How does an antibody grip a surface where greasy side chains lie among charged ones? This site, on a helix-turn-helix DNA binding domain protein from Caudoviricetes, mixes tryptophan, valines and leucines with a glutamate and several arginines. A binder must cover the hydrophobic patches while leaving the charges with partners or water.

The target sequence: MSDIYVKPRTASVTLRCDKCGTGWESDLYRPERWGDEVKAAQPAFDAGWTLYVAARGRRVYCPHHRPTVPMRLLHGTPNRG

The starting antibody Fv, our first lead: VH: QVQLVQSGAEVKKPGSSVKVSCKASGGISSDGITSWVRQAPGQGLEWMGWIIPLINFENYAQKFQGRVIITADESSNTAYMELNSLKSEDTAVYYCAKIDERKNISYLQSLPVELDIWGQGTMVTVSS VL: DIVLTQTPLSLPVSLGDQASISCRSSQSLLLDDGNNSLHWYLQKPGQSPKLLIYKASNRASGVPDRFSGSGSGTDFTLKISRVEAEDLGVYFCSQASLALPMTFGAGTKLELK

Folding the sequences together gives this model.
């Protein structure tokens, strides 16, 4: 019997493309360490989503978009081939 | 107990290399952000670079580009900093430092990187 | 690279004094998420640096409330309301975010008169 009455914390990751506003949301997961967020979002990055960083912010792009200026890729593969 | 434990002091000749280890324990891991910072005697702090092994991301200070290699071994929970072609001006204490990943820090949302956990430092002396 | 200018470089005090240390950045440190990527560290003699204040104004765990950070953009201040002996050492401001090379101010030595 596992009826200990402390509900585990669950979360989801949401991404929104900075070009077109298209959204993506992960399955629920338990955020026990900060790397768990990356794992929960991995299906989006496998599907072609990308995350970039610049001096003052981050930018997220869906599979159909990329930055129009040079930015440092933080996660994802811009050419999924 | 959360801590970073670094390898012991080293005395090196010019032209050689040094590799300093940084073992994480107490609920933090080497697959998060690990930064390396050095301090020459009587001087301020100088950032060398960092890696995020989880996402294969690395960033080196331009001054050290080509001479420094920062790596991590997840099986031993240890990060390494290797500095090649040593010169006398590389004499310094070398620190590893990490964010406290046990805090609810969102990798995808957060941009500031505060170094909450520091190793004890490794003195590297390059000279005769 | 972002240059951080600390003033003063040496700050002689008596115990119980209020102390104030300035850090000025060559560029705004205010990020799009509303956080400032400005942090403060204390290095006591013979020790590693220790995080005091992160994101301009947040006290790190275990840091007494006599320490406070303020400011935004380019001008930041660390204040100590009543200096104690364990507060002596060198204070560094630092800017650090994922995209840019991390940089440090030159340090402010807090020392007894």
């Amino acid at each position: 019997m596992s009826d200990i009455y402390v509900k585990p914390r669950t979360a989801s990751v949401t991404l929104r493309c900075d070009k077109c506003g298209t959204g993506w949301e992960s399955d629920l997961y338990r955020p026990e360490r900060w790397g768990d967020e990356v794992k929960a979002a991995q299906p989006a990055f496998d599907a072609g989503w990308t995350l970039y960083v610049a001096a003052r912010g981050r930018r997220v792009y869906c599979p159909h978009h990329r930055p129009t200026v040079p930015m440092r890729l933080l996660h994802g593969t811009p050419n999924r081939g | 107990q959360v801590q970073l434990v670094q390898s012991g002091a080293e005395v090196k000749k010019p032209g050689s290399s040094v590799k300093v280890s940084c073992k994480a324990s107490g609920g933090i891991s080497s697959d998060g952000i690990t930064s390396w910072v050095r301090q020459a005697p009587g001087q301020g702090l100088e950032w060398m670079g960092w890696i995020i092994p989880l996402i294969n991301f690395e960033n080196y200070a331009q001054k050290f580009q080509g001479r420094v290699i920062i790596t991590a071994d997840e099986s031993s929970n240890t990060a390494y900093m290797e500095l090649n072609s040593l010169k006398s001006e590389d004499t310094a204490v070398y620190y590893c430092a990490k964010i406290d990943e046990r805090k609810n820090i969102s990798y995808l949302q957060s941009l500031p990187v505060e170094l909450d956990i520091w190793g004890q430092g490794t003195m590297v002396t390059v000279s005769s | 690279d972002i240059v951080l200018t600390q003033t003063p470089l040496s700050l002689p005090v008596s115990l119980g004094d209020q102390a104030s240390i300035s850090c000025r950045s060559s560029q705004s440190l205010l990020l799009d998420d509303g956080n400032n990527s400005l942090h403060w560290y204390l290095q006591k003699p013979g020790q590693s640096p220790k995080l005091l204040i992160y994101k301009a104004s947040n006290r790190a765990s275990g840091v007494p409330d006599r320490f406070s950070g303020s400011g935004s953009g380019t001008d930041f201040t660390l204040k100590i309301s009543r200096v104690e002996a364990e507060d002596l050492g060198v204070y560094f401001c630092s800017q650090a975010s994922l995209a840019l090379p991390m940089t440090f101010g030159a340090g402010t030595k807090l020392e007894l008169k």

Every interface here is a computed model, and every outcome is predicted from such models rather than measured. Numbering runs sequentially along each chain. Binder residues are marked VH or VL, and unmarked residues belong to the target.

## Step 1: Two valines and a proline

What follows from VH Ile55Val, VL Leu31Val and VL Ser97Pro? Predicted binding is about the same, so the current lead stays. VH Val55 keeps the target's His75 but loses Leu74, VL Val31 still rests on Arg56, and VL Pro97 only grazes Ala55.

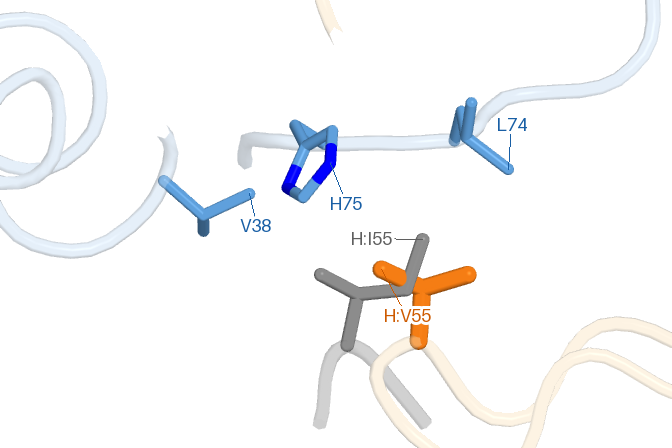
VH Ile55Val, with the old side chain gray, the new one orange, and target Val38, Leu74 and His75 blue. Dashes in these pictures mark polar contacts in a single prediction; the description keeps to bonds found in a majority of the models.

## Step 2: An acid near arginines

Do VH Asn59Tyr and VH Leu111Glu help? They give a poorer predicted binder. VH Asn59 originally brushes Arg72 and VH Leu111 lies against Gly57, but the variant cannot be placed reliably, so its contacts offer no explanation.

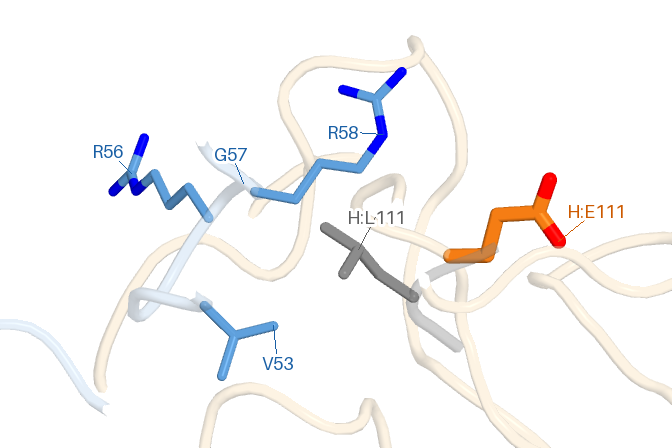
VH Leu111Glu, overlaid on the earlier pose, near target Val53, Arg56, Gly57 and Arg58.

## Step 3: The opposite charge

What about VH Leu111Arg, together with VH Gly32Ser beside Trp34? This too is a poorer predicted binder, with no dependable pose. VH position 111 may prefer a hydrophobic side chain to either charge, though neither is tested alone.

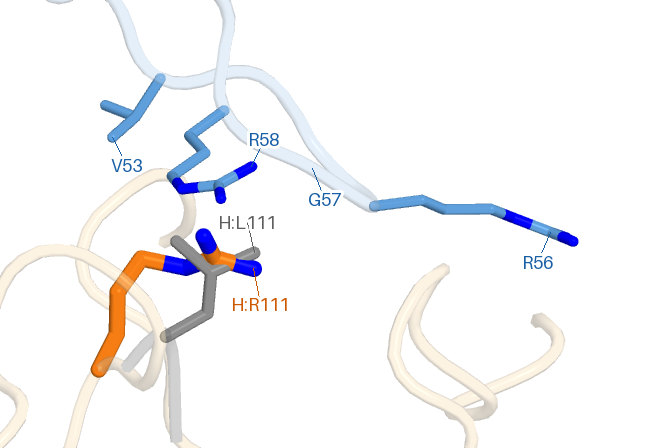
VH Leu111Arg, overlaid on the earlier pose, near target Val53, Arg56, Gly57 and Arg58.

## Step 4: Two phenylalanines

How do VH Ile55Phe and VH Tyr107Phe fare? They make a better predicted binder, which becomes the current lead. In a shifted pose, VH Phe55 adds Val38 and Leu51 to that position's contacts with Leu74 and His75. VH Phe107 gives up Val38, Leu51 and Leu74 but retains Trp34 and its backbone hydrogen bond to Glu37. The new ring seems to take over the hydrophobic patch, although either mutation could supply the gain.

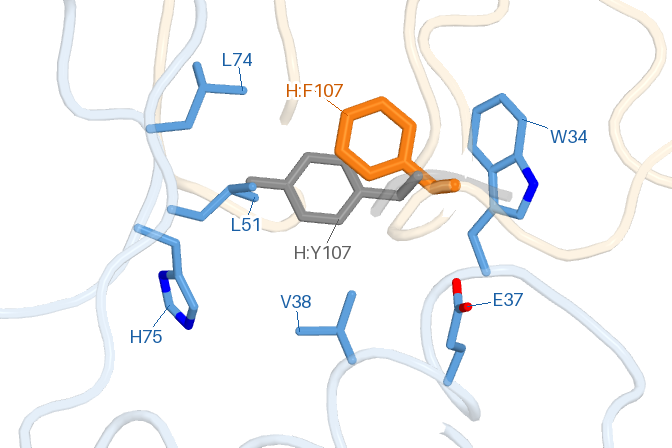
VH Tyr107Phe among target Trp34, Glu37, Val38, Leu51 and Leu74.

## Step 5: Methionine, glutamate, isoleucine

Is anything gained from VH Ile52Met, VH Ile99Glu and VL Leu30Ile? No, the result is a poorer predicted binder. The pose moves and VH Met52 reaches Glu37, but VH position 99 leaves Trp34 and VL position 30 loses its faint touch on Arg56. A carboxylate probably covers tryptophan less well than isoleucine does.

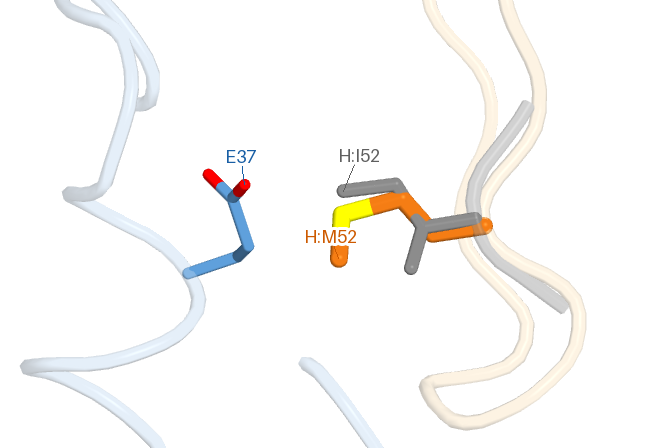
VH Ile52Met beside target Glu37, with the old binder overlaid on the new pose.

## Step 6: Lysine and threonine

Where do VH Asn104Lys and VH Phe107Thr take us? To a poorer predicted binder. VH Lys104 still bonds to Trp34 through its backbone, whereas VH Thr107 loses both the Trp34 packing and the Glu37 hydrogen bond. Threonine may be too small or polar here, despite new contacts elsewhere in the shifted pose.

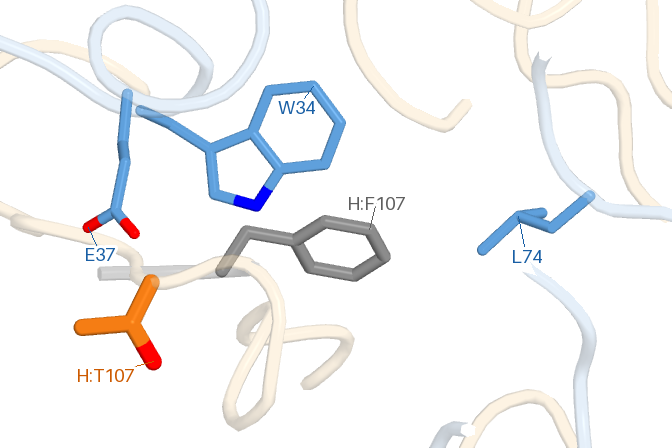
VH Phe107Thr with target Trp34, Glu37 and Leu74.

## Step 7: Valines for leucines

What do VH Leu108Val, VH Leu111Val and VL Ala99His do? They produce a far poorer predicted binder, with no trustworthy pose. In the current lead, these positions lean on Glu37, Arg58 and Ala54 respectively. Valine may fall short, or histidine may crowd its neighbours.

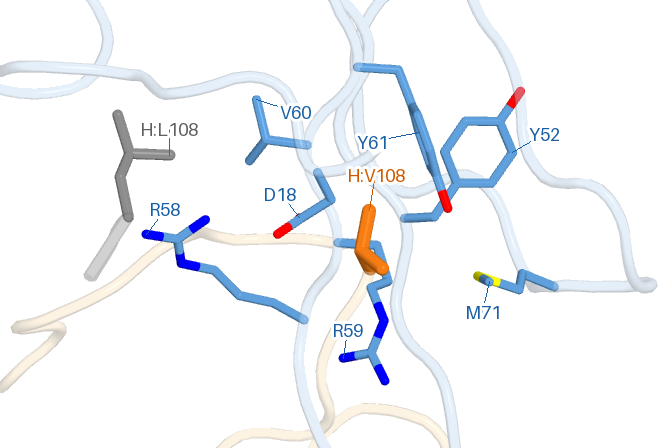
VH Leu108Val, overlaid on the earlier pose, with target Tyr52, Arg58, Arg59 and Tyr61.

## Step 8: Three polar side chains

Does the site welcome VH Leu54Asp, VH Ile105Thr and VH Pro112Arg? This variant is a poorer predicted binder. As the pose shifts, VH Asp54 keeps Trp34 but loses Gly35, VH Thr105 trades Pro8 for Pro31, and VH Arg112 loses proline's contact with Trp34. Charges around that ring again look unhelpful.

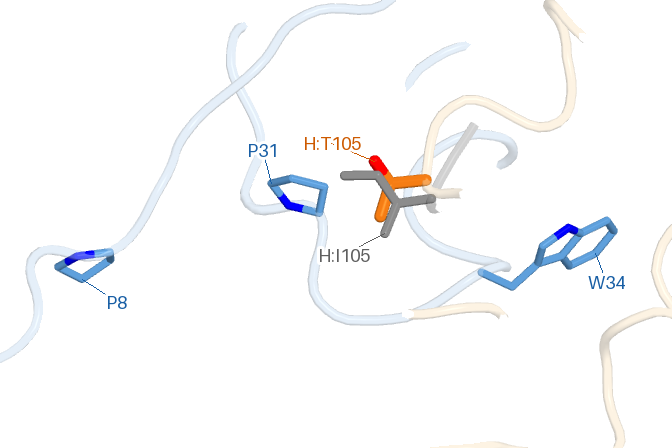
VH Ile105Thr with target Pro8, Pro31 and Trp34.

## Step 9: Two serines and a leucine

What comes of VH Ser29Glu, VH Ser106Gly and VH Leu111Asn? A poorer predicted binder emerges. Glycine lacks the hydroxyl that bonds to Glu37, and VH Asn111 exchanges packing against Arg58 for a hydrogen bond to the Trp34 backbone. Either loss could matter, while VH Glu29 merely skims Val53.

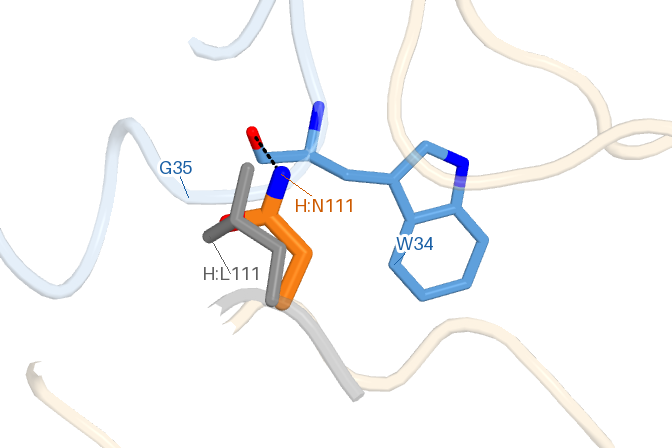
VH Leu111Asn near target Trp34 and Gly35, with the old binder overlaid on the new pose.

## Step 10: A hydroxyl and an amide

Do VH Ser106Thr and VH Leu108Gln pay off? They yield a poorer predicted binder. Both keep hydrogen bonds to Glu37, VH Gln108 adds one to the Thr14 backbone, and the shifted pose gains others to Arg72. The contacts do not explain this result, though burying an amide generally costs its bonds to water.

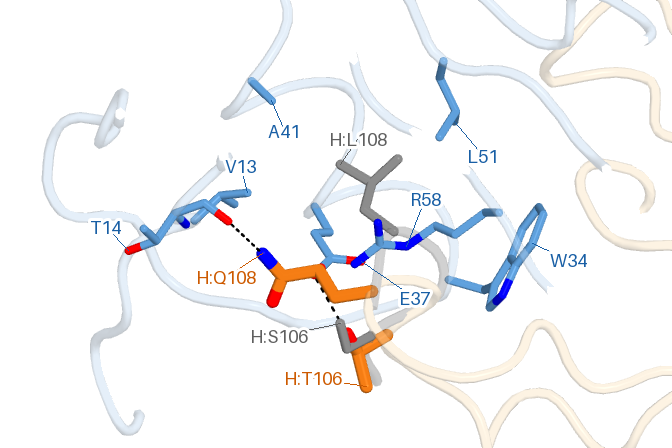
VH Leu108Gln and VH Ser106Thr with target Thr14, Trp34, Glu37 and Arg58.

## Step 11: Two isoleucines

And VH Ile33Asp with VH Ile105Val? The pair makes a poorer predicted binder. VH Asp33 gains only a glancing contact with Arg58, while VH Val105 leaves Pro8 and hardly reaches Arg72 and Leu74. Such light touches may not replace the lost packing.

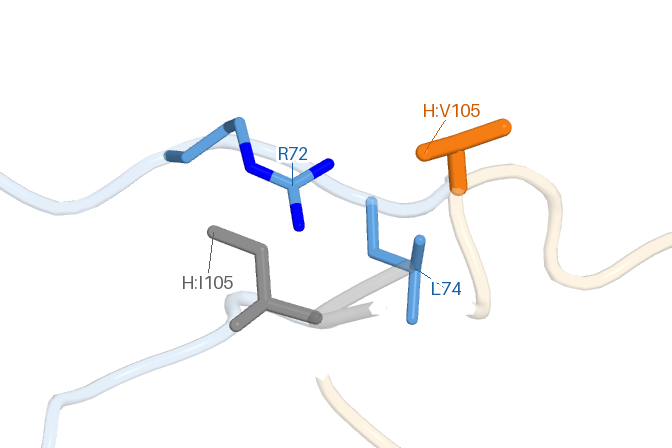
VH Ile105Val near target Arg72 and Leu74, with the old binder overlaid on the new pose.

## Step 12: Early in CDR-H3

How does the design take VH Ile99Thr, VH Asp100Tyr and VH Lys103Ser? It becomes a far poorer predicted binder, without a reliable pose. The current lead sets VH Ile99 against Trp34 and VH Lys103 against Tyr5, so the mutations may disturb those contacts or the loop's shape.

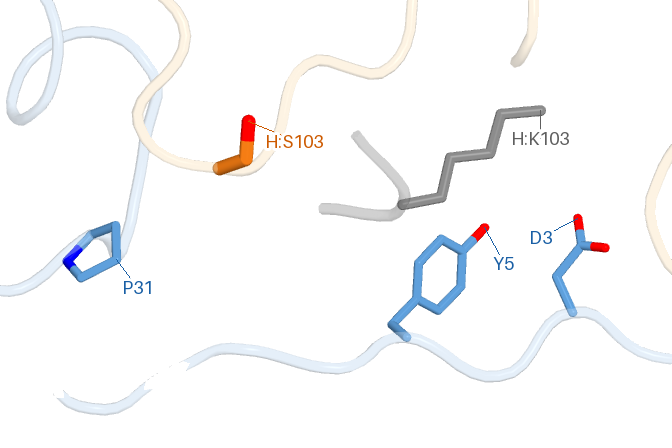
VH Lys103Ser, overlaid on the earlier pose, near target Asp3, Tyr5 and Pro31.

## Step 13: Two tyrosines

What happens with VH Lys103Tyr and VH Phe107Tyr? We get a far poorer predicted binder whose placement is uncertain. The starting design accommodates VH Tyr107, so suspicion falls on replacing the lysine beside Tyr5, or on restoring the hydroxyl now that VH Phe55 is present.

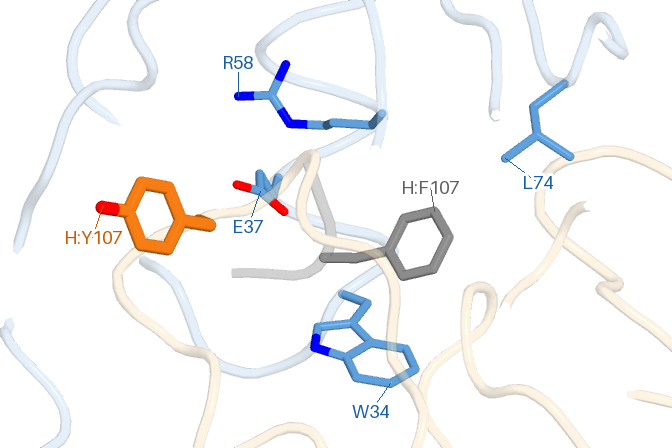
VH Phe107Tyr, overlaid on the earlier pose, with target Trp34, Glu37, Arg58 and Leu74.

## Step 14: CDR-H2 and CDR-L3

Do VH Phe57Leu, VL Ser97Asn and VL Leu100Phe help? They give a better predicted binder, and all three are carried forward. Two previously idle positions now engage Ala55: VL Asn97 bonds to its backbone and VL Phe100 rests against it. VH Leu57 keeps Leu74 but releases Arg72, and the shifted pose adds packing on Val53 and Leu74. Broader VL contact plausibly contributes, though no mutation is isolated.

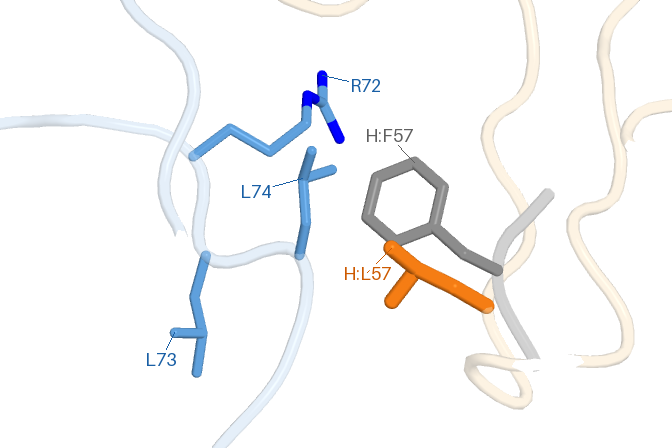
VH Phe57Leu with target Arg72, Leu73 and Leu74.

## Step 15: Leucine and threonine

What follows from VH Phe107Leu and VH Ser110Thr? The variant is a better predicted binder and becomes the current lead. VH Leu107 preserves the Trp34 and Glu37 contacts, while VH position 110 still makes no steady contact. VH Phe55 loses Val38, but VH Gln109 gains a bond to the Thr14 backbone and VH Pro112 meets Trp34, suggesting that the loop settles more snugly.

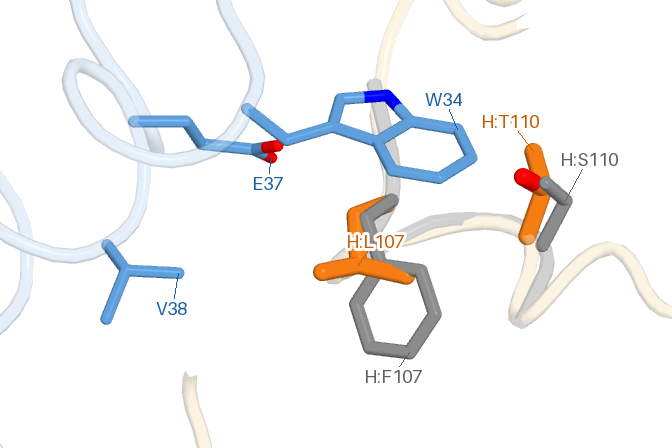
VH Phe107Leu and VH Ser110Thr with target Trp34, Glu37 and Val38.

## Step 16: Glutamate and glycine

How do VH Asp31Glu and VH Leu108Gly fare? They make a far poorer predicted binder. The pose shifts, and VH Glu31 loses the salt bridge to Arg33. VH Gly108 gives up packing on Glu37, Val38 and Phe45, along with backbone hydrogen bonds to Glu37 and Arg58. Glycine may both leave a gap and loosen the loop.

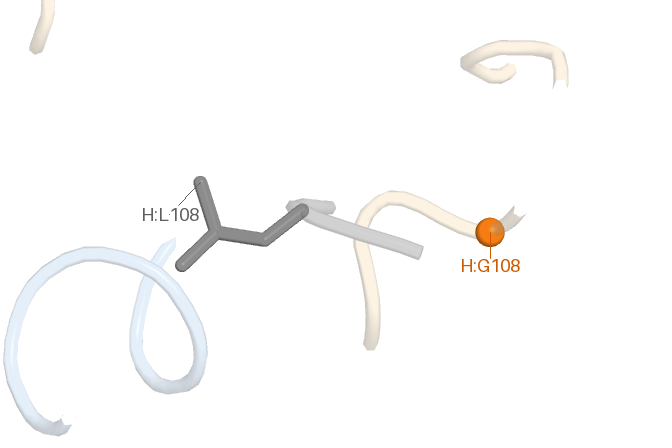
VH Leu108Gly, with the old binder overlaid on the new pose.

## What this target asks for

The best design overall comes from step 15 and is a far better predicted binder than the start. It carries VH Ile55Phe, VH Phe57Leu, VH Tyr107Leu, VH Ser110Thr, VL Ser97Asn and VL Leu100Phe.

Its sequence: VH: QVQLVQSGAEVKKPGSSVKVSCKASGGISSDGITSWVRQAPGQGLEWMGWIIPLFNLENYAQKFQGRVIITADESSNTAYMELNSLKSEDTAVYYCAKIDERKNISLLQTLPVELDIWGQGTMVTVSS VL: DIVLTQTPLSLPVSLGDQASISCRSSQSLLLDDGNNSLHWYLQKPGQSPKLLIYKASNRASGVPDRFSGSGSGTDFTLKISRVEAEDLGVYFCSQANLAFPMTFGAGTKLELK

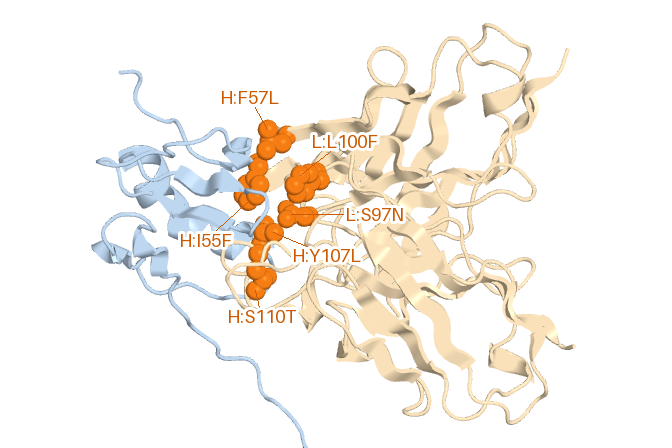
The final complex, with the target pale blue, the binder pale orange, and side chains that differ from the start as orange spheres.

The predictions favor hydrophobic cover: VH Leu54, VH Ile99, VH Leu107 and VH Pro112 around Trp34, VH Phe55 and VH Leu57 over Leu74, and VL Phe100 on Ala55. They also favor leucines at VH 108 and 111, reaching Phe45 and Val53 respectively. The preferred polar partners are VH Asp31 for Arg33, VH Ser106 for Glu37, VL Asp32 for Arg56 and Arg59, and VL Asn97 for the backbone of Ala54 and Ala55.

Because the mutations come in groups, each preference is an inference. Taken together, the predictions favor keeping new charges away from Trp34, avoiding shorter or polar side chains at VH 108 and 111, and preserving hydrophobic packing even when another hydrogen bond is on offer.